An arginine on a loop of the target, a gammaproteobacterial valyl-tRNA synthetase, stood out at the binding site: it placed a positive charge just ahead of an aspartate and a glutamate in the chain. A 94-residue minibinder was modelled with its first helix across these charges and a neighbouring stretch containing proline and leucine. All structures were computed rather than measured, and the effect of each edit was deduced from how a predictive model rated the interface.

Target sequence: MDFKKMIGFGVAGNFAGHLEQAGEAADFISVQTEEAIQPKAIFPFYIPSTTLNLEHQFLSTYPISNQYISFPNEIGADNLQIEPEIALICDIEYSNKKVAKLTPRFFAAYNDCSIRRPNAKKISEKKNWAPKSKGLSSNLLAITSFEPGSEIDQFHIACFHKRGEQFNEYGIDSPALGYSYFHKKLLDWVIDKMNTQPDQGPMNNIPELIEKANYPKQAIIAIGATRYTDFGEHHFLQVGDTSIVVVYNAQKYTHTDIVAMAKEGDFAEDISALVQTVI

Starting binder sequence: RRVVRVSDLTYEQKQAFYHAQGVIDTAMRRFARGEIDDEDELLRILAEYLTPEDAEELAERAEELLEEGLTPEEVEEALRDQIRDMLARLQARR

Folding the sequences together gives this model.
């Protein structure tokens, strides 16, 4: 599977409380939504294109690692946080240069690792600063259906942080069904945003980016960050830290099982675990 | 009274439960830290997701725990089961 040929999008505001904990709620004041419970926008984290305009060229840097997080070199860009998520690997079908269908094929643990930049104009400016600025587990779990009652509905997202001998829960262990939009409702909403989202406020023009990428046939869709523990909300990453994001079937494993595995660094083969060292 | 488990909720009830839980947990944490320093503001947020009686009970309990000297983290932990039970019962009635 060649992720470098895929287009990468994230979903902002798809888990209640996250934007507030991240200090990002104000960024979306101008974003209009039709429902009280709904995501705010999609944002690009990787655009596989050689023809991007100057202001978007940073998005052409392939950012994914299953082992490392690159600490930013930019002055003032040192407020770095884990964002634990599920990512979907989707096939894209187009009709008349519009996205007609997204088909999820795999899901995995994802880290939308983010620089907290209070003055960023676009969400994307917080998301891709170097190779190894995003995390995706190498253990991709197959999706055979993505509707109510599917196996993915049994899954949870857990998140941990290690520094030296200190081990802390960073994210609140959260069910996949806790996402505000999920299943068909999420896919339909993402398709709409891929076809219509304008350059407005914190939002990039997504149709333009898809065109510049020459209509990729696959996408990585990170479907939203979950909530932080008190520790996660108030602690930034440093060089040498370990970030751990775990996507696991809660019908098979307890949270306690996952904590034990995370402390040992040894996960069952049916768990999508993402262990990254900050370098 | 009778504990309603989240596993007993329908799909739509679970979605509403998890959303409300996220909003309430965030509001209670911010209140315990003093980031929301007005009890009426807290009650307005809680009342969108809880009955007026439950919202008042929860806010009063949080203030009592803070006055007893509990840290924000201790307040959050002390109220966790109560918030879950209130929300699960409310969603089960819808």

The first round tested D25K, reversing the charge of a first-helix aspartate that formed a salt bridge with that arginine, target R227. The variant scored far below the starting design, which remained the incumbent. No reliable binding arrangement was predicted, plausibly because lysine turned an attraction into a repulsion.

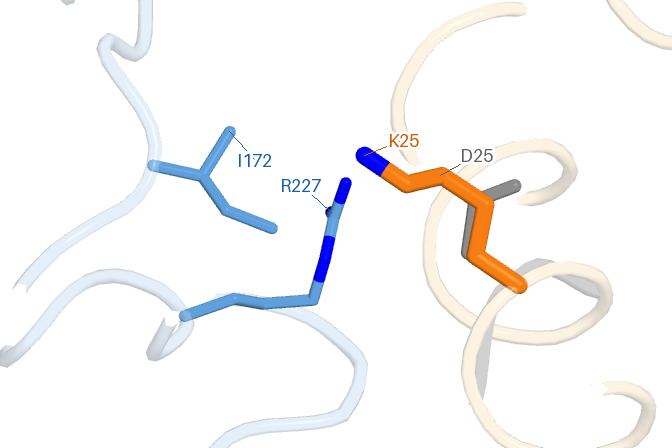
D25K overlaid on the earlier pose near target I172 and R227, with the old side chain gray, the new one orange and target residues blue. Here and below, any dashes link polar atoms that lie close in one sampled model; only those that persist from model to model count as bonds in the text.

Round two combined K14Q+Q15E. Binder K14 had only grazed target L177, while Q15 hydrogen-bonded to that residue's backbone. The pair scored far below the incumbent and could not be placed with confidence. Glutamate lacks glutamine's hydrogen-bond donor and may suit backbone carbonyls poorly, although its effect was not separated from that of K14Q.

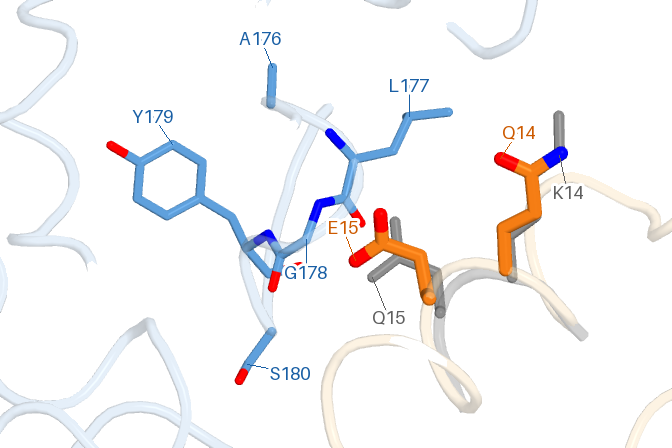
K14Q+Q15E overlaid on the earlier pose beside target A176 to S180.

In round three, R33S replaced an arginine that made salt bridges with target D230 and E233. This design scored far below the incumbent. Its position on the target became uncertain, suggesting that a short, neutral serine could not substitute for a long cation reaching both acids.

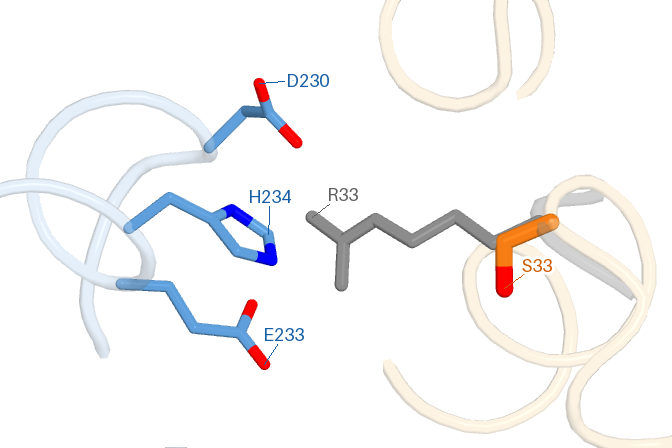
R33S overlaid on the earlier pose near target D230, E233 and H234.

Round four, Q15D+R33K, altered both the glutamine bonded to the target's L177 backbone and the arginine paired with its two acids. The result scored far below the incumbent, with no dependable pose. Lysine kept the charge but not arginine's forked geometry, and aspartate put an acid in place of a donor; either could have been responsible.

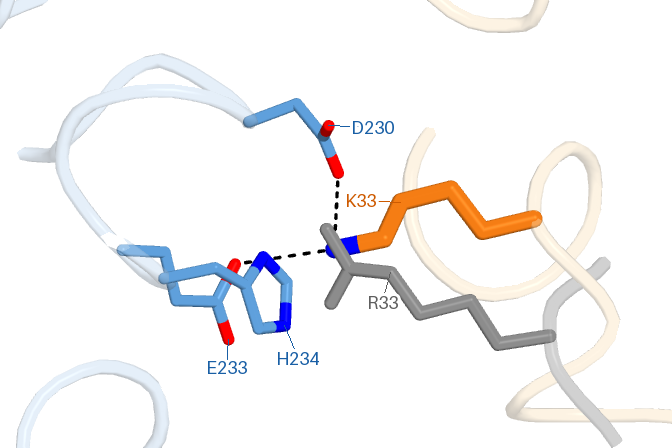
R33K beside target D230, E233 and H234.

Round five introduced D25Q+R29M. Binder D25 had paired with target R227, while R29 hydrogen-bonded to the backbone of target Y228 and formed a salt bridge with E233. The variant scored about level with the incumbent and was not retained. Q25 hydrogen-bonded to target R227, M29 found no lasting partner, and binder T26 now rested against target G17. A neutral partner for R227 thus seemed tolerable, and R29 was dispensable in this combination.

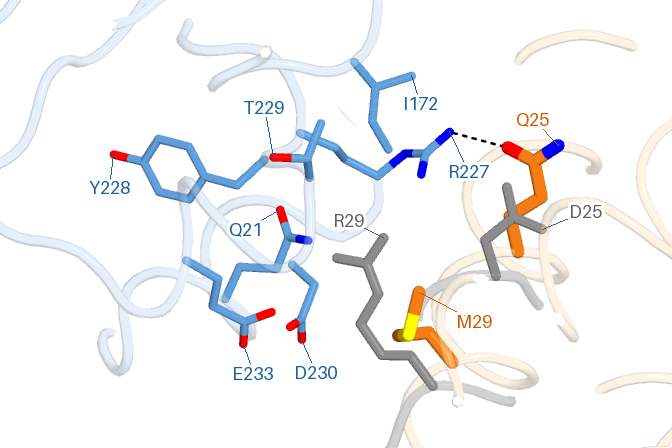
D25Q+R29M with target residues including R227, Y228 and E233.

Q15R+V23Y followed in round six, changing the glutamine at the target's L177 backbone and a valine that only brushed target A16. It scored above the incumbent, and both edits were carried forward. R15 hydrogen-bonded to the backbone of target L177, Y179 and S180, while Y23 packed against A16. Arginine's several donors probably suited the loop's carbonyls, and the larger ring may have improved the fit, but neither edit was tested alone.

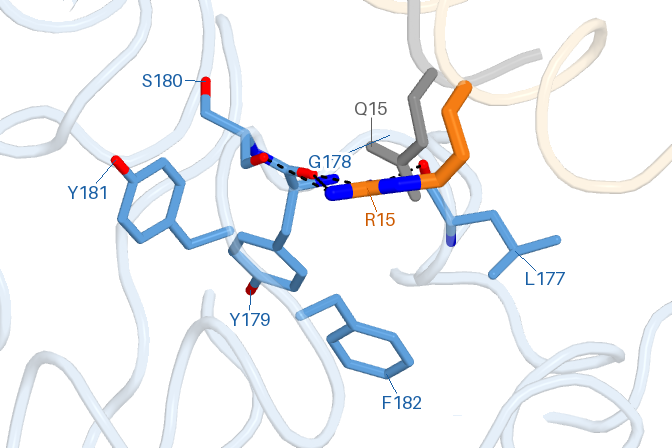
Q15R alongside target L177 to F182.

Round seven applied R15Y+R33E to the new incumbent, replacing the arginine on the target backbone and the one paired with target D230 and E233. The design scored far below it and yielded no trustworthy complex. Tyrosine could hardly reproduce several backbone bonds, and glutamate would face two like charges, so both edits may have contributed.

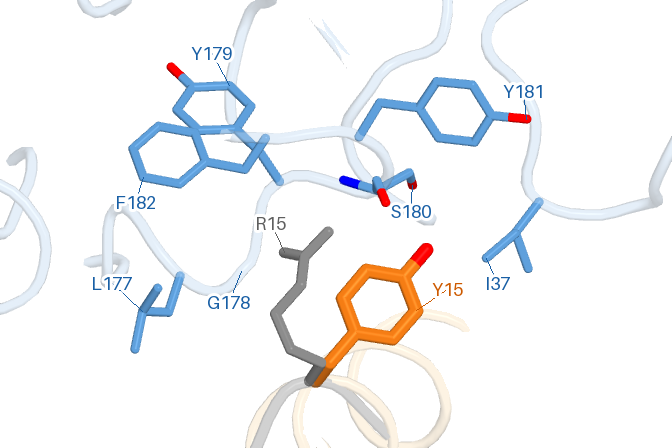
R15Y overlaid on the earlier pose near target I37 and L177 to F182.

In round eight, Y11F+R15Q returned the backbone-binding arginine to glutamine and removed the hydroxyl from Y11, which lay against target P148, L177 and H183 and hydrogen-bonded to the last. The pair scored below the incumbent. F11 preserved the packing without the hydrogen bond, while Q15 only skimmed target L177, Y179, S180 and F182. The lost backbone bonds offered a likely explanation, though a cost from Y11F could not be excluded.

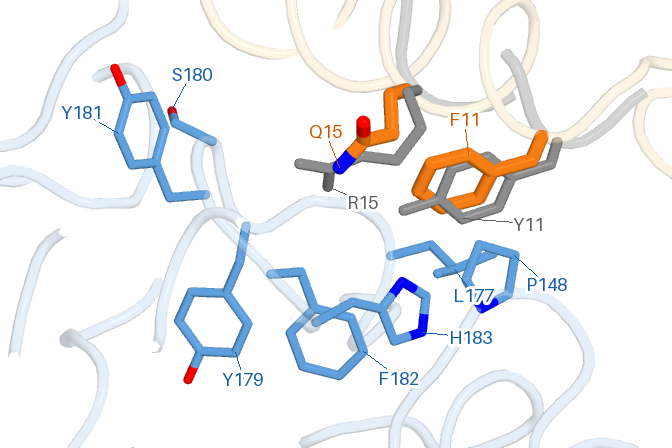
Y11F+R15Q with target residues including P148, L177, S180 and H183.

Round nine examined Y18F+R29H. Binder Y18 rested on target P175, L177 and G178, and R29 engaged target Y228, T229 and E233. This variant scored below the incumbent. F18 kept the same packing, H29 made only a hydrogen bond to target E233, and binder R33 gained one to target H234. Histidine's shorter reach or the missing tyrosine hydroxyl may have mattered; round five cautioned against blaming the loss of R29 alone.

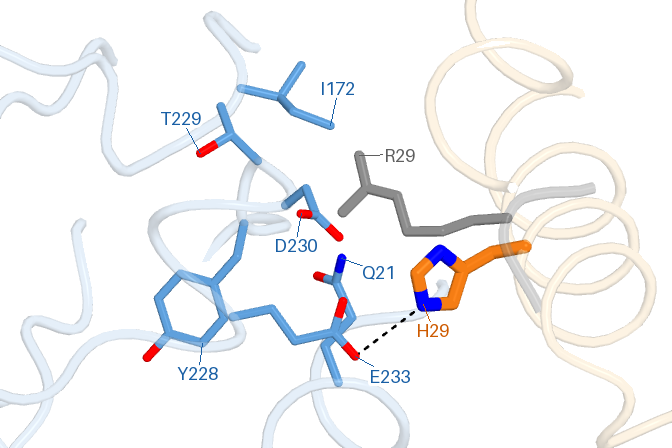
R29H among target residues including Y228, T229 and E233.

With R15Q+R29Q, round ten neutralised two arginines, one bonded to the target backbone around S180 and the other to target Y228 and E233. The design scored far below the incumbent, and its placement was unresolved. Each arginine had been absent from an earlier design that held a pose, so removing both perhaps left too little polar anchoring.

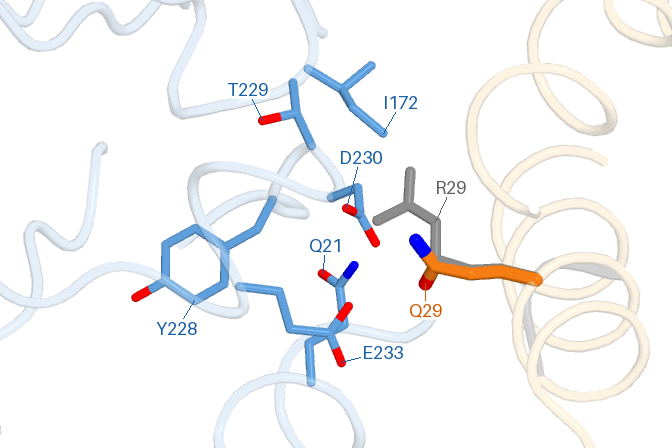
R29Q overlaid on the earlier pose near target Y228, T229, D230 and E233.

Round eleven made the single edit R15W at the arginine bonded to the backbone of target L177, Y179 and S180. Tryptophan scored far below the incumbent, leaving no credible pose. Bulk apparently could not replace a flexible, charged side chain with several donors.

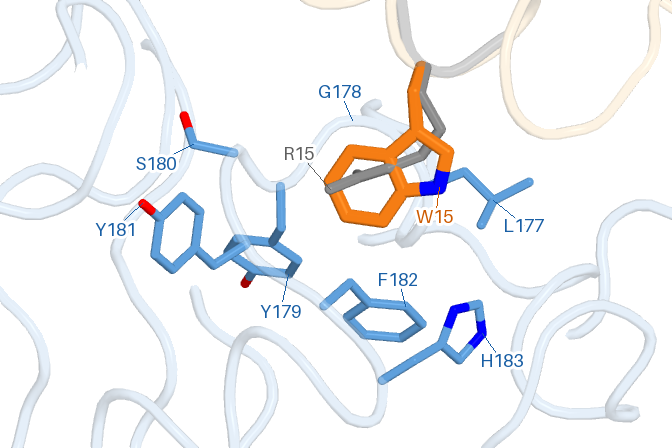
R15W beside target L177 to H183.

In round twelve, R33F+E73Q exchanged the arginine paired with target D230 and E233, together with a fourth-helix glutamate lying near the like-charged D230. The combination scored far below the incumbent and could not be positioned reliably. Any relief of repulsion was probably outweighed by the lost salt bridges, consistent with R33S.

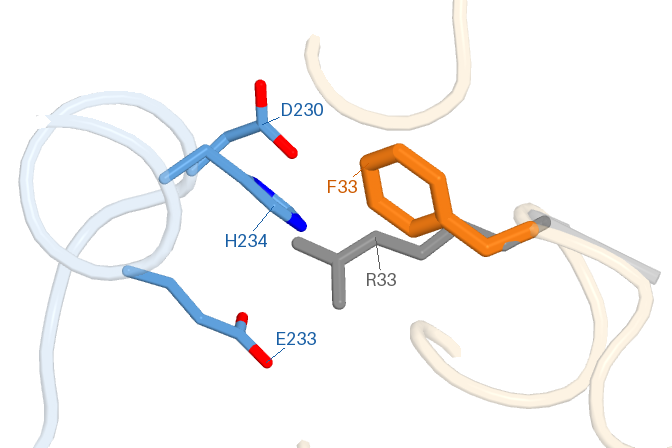
R33F overlaid on the earlier pose near target D230, E233 and H234.

Round thirteen tested T26D+R29F. Binder T26 lightly contacted target A16, G17, E20 and R227, while R29 reached target Y228, T229 and E233. The variant scored far below the incumbent, without a well-defined complex. A new acid near target E20 and an aromatic ring in a polar patch were both plausible liabilities.

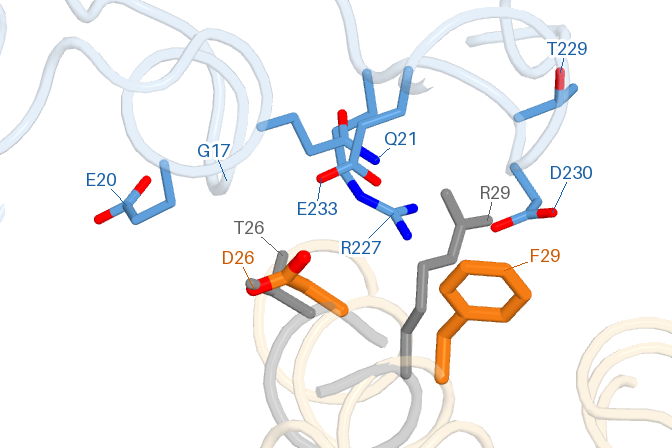
T26D+R29F with target residues including G17, E20, R227 and E233.

Round fourteen brought T10D+Q21E. Binder T10, in a loop, had no persistent target contact, and the binder's Q21, in the first helix, just reached target R227. The pair scored above the incumbent and replaced it. D10 still lacked a partner and E21 remained in marginal contact, so the contacts did not explain the gain. Longer-range attraction to R227 was one possibility.

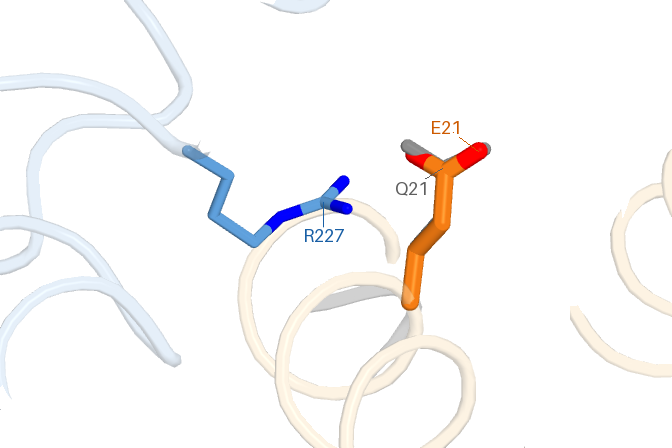
The binder edit Q21E near target R227.

In round fifteen, H19L+R29N changed a histidine lying against target A16 and I37 and the arginine at target Y228, T229 and E233. The design scored below the incumbent. The binder shifted: L19 only grazed target G178 to S180, N29 had no stable contact, and R33 lost its salt bridge with target D230. New packing of binder R15 on target L177 and binder Y23 on target I37 seemingly failed to compensate.

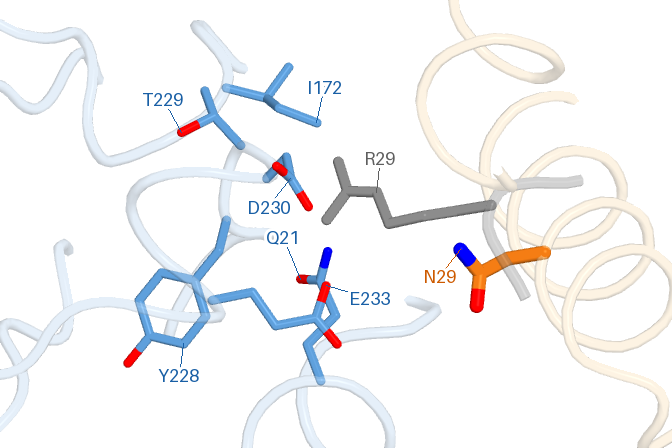
R29N among target residues including Y228, D230 and E233.

Round sixteen tested Y11L alone, replacing the tyrosine that packed against target P148, L177 and H183 and hydrogen-bonded to H183. Leucine scored far above the incumbent and was kept. It retained P148 and L177 but relinquished H183, while binder R15 gained a hydrogen bond to the backbone of target I37. The smaller nonpolar side chain may have let the helix settle more favourably, and the H183 bond was evidently unnecessary.

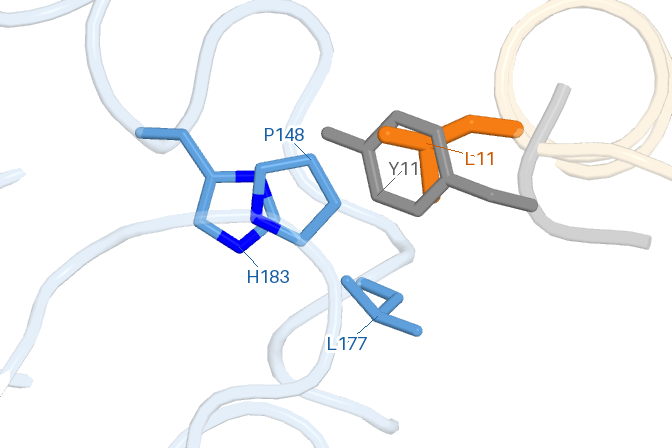
Y11L with target P148, L177 and H183.

In round seventeen, R15G removed a side chain that by then formed a salt bridge with target E35, bonded to the backbone of target I37 and S180, and lay against the like-charged target K185. The variant scored far below the incumbent, and no convincing pose emerged. Glycine could supply none of these side-chain contacts and may also have destabilised the helix.

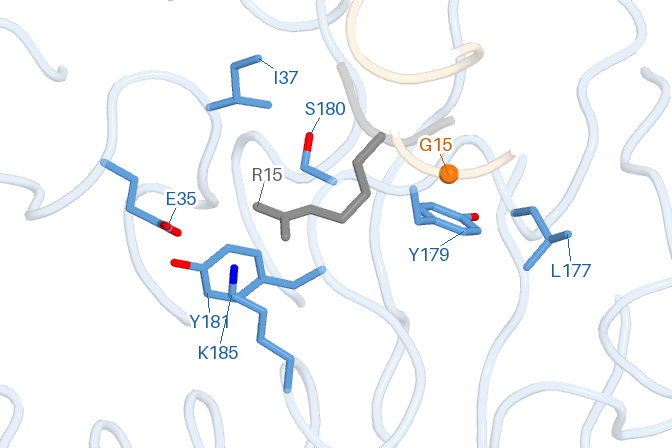
R15G near target residues including E35, I37, S180 and K185.

The best design overall was that of round sixteen, carrying T10D+Y11L+Q15R+Q21E+V23Y. It scored far above the starting design, and its interface was predicted with confidence.

Final binder sequence: RRVVRVSDLDLEQKRAFYHAEGYIDTAMRRFARGEIDDEDELLRILAEYLTPEDAEELAERAEELLEEGLTPEEVEEALRDQIRDMLARLQARR

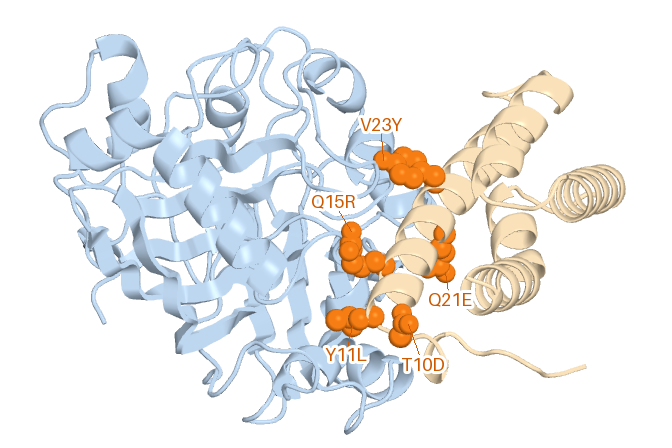
The final complex, with the target pale blue, the binder pale orange and side chains that differ from the start as orange spheres.

Taken together, the predictions favoured a helix with nonpolar packing and two well-separated arginine anchors. Binder position 15 was best served by arginine, which reached target E35 and the loop backbones, and position 33 by arginine facing the acidic patch around target D230. At position 11, leucine was preferred to tyrosine against target P148 and L177. Position 25 suited an acid, or possibly a neutral hydrogen-bonding side chain, opposite target R227. Arginine at 29, engaging target Y228, D230 and E233, was the safer choice, although methionine was tolerated alongside D25Q.

Binder Y18, H19 and Y23 supplied ring packing on target P175, I37 and A16 respectively, while T26 bonded to target Q21 and R30 to target E20 and E233; none of these contributions was isolated. The acids at binder positions 10 and 21 were favoured as a pair, for uncertain reasons. The predictions disfavoured lysine at 25, tryptophan or glycine at 15, and every design that placed an acid at 15 or gave up the arginine at 33.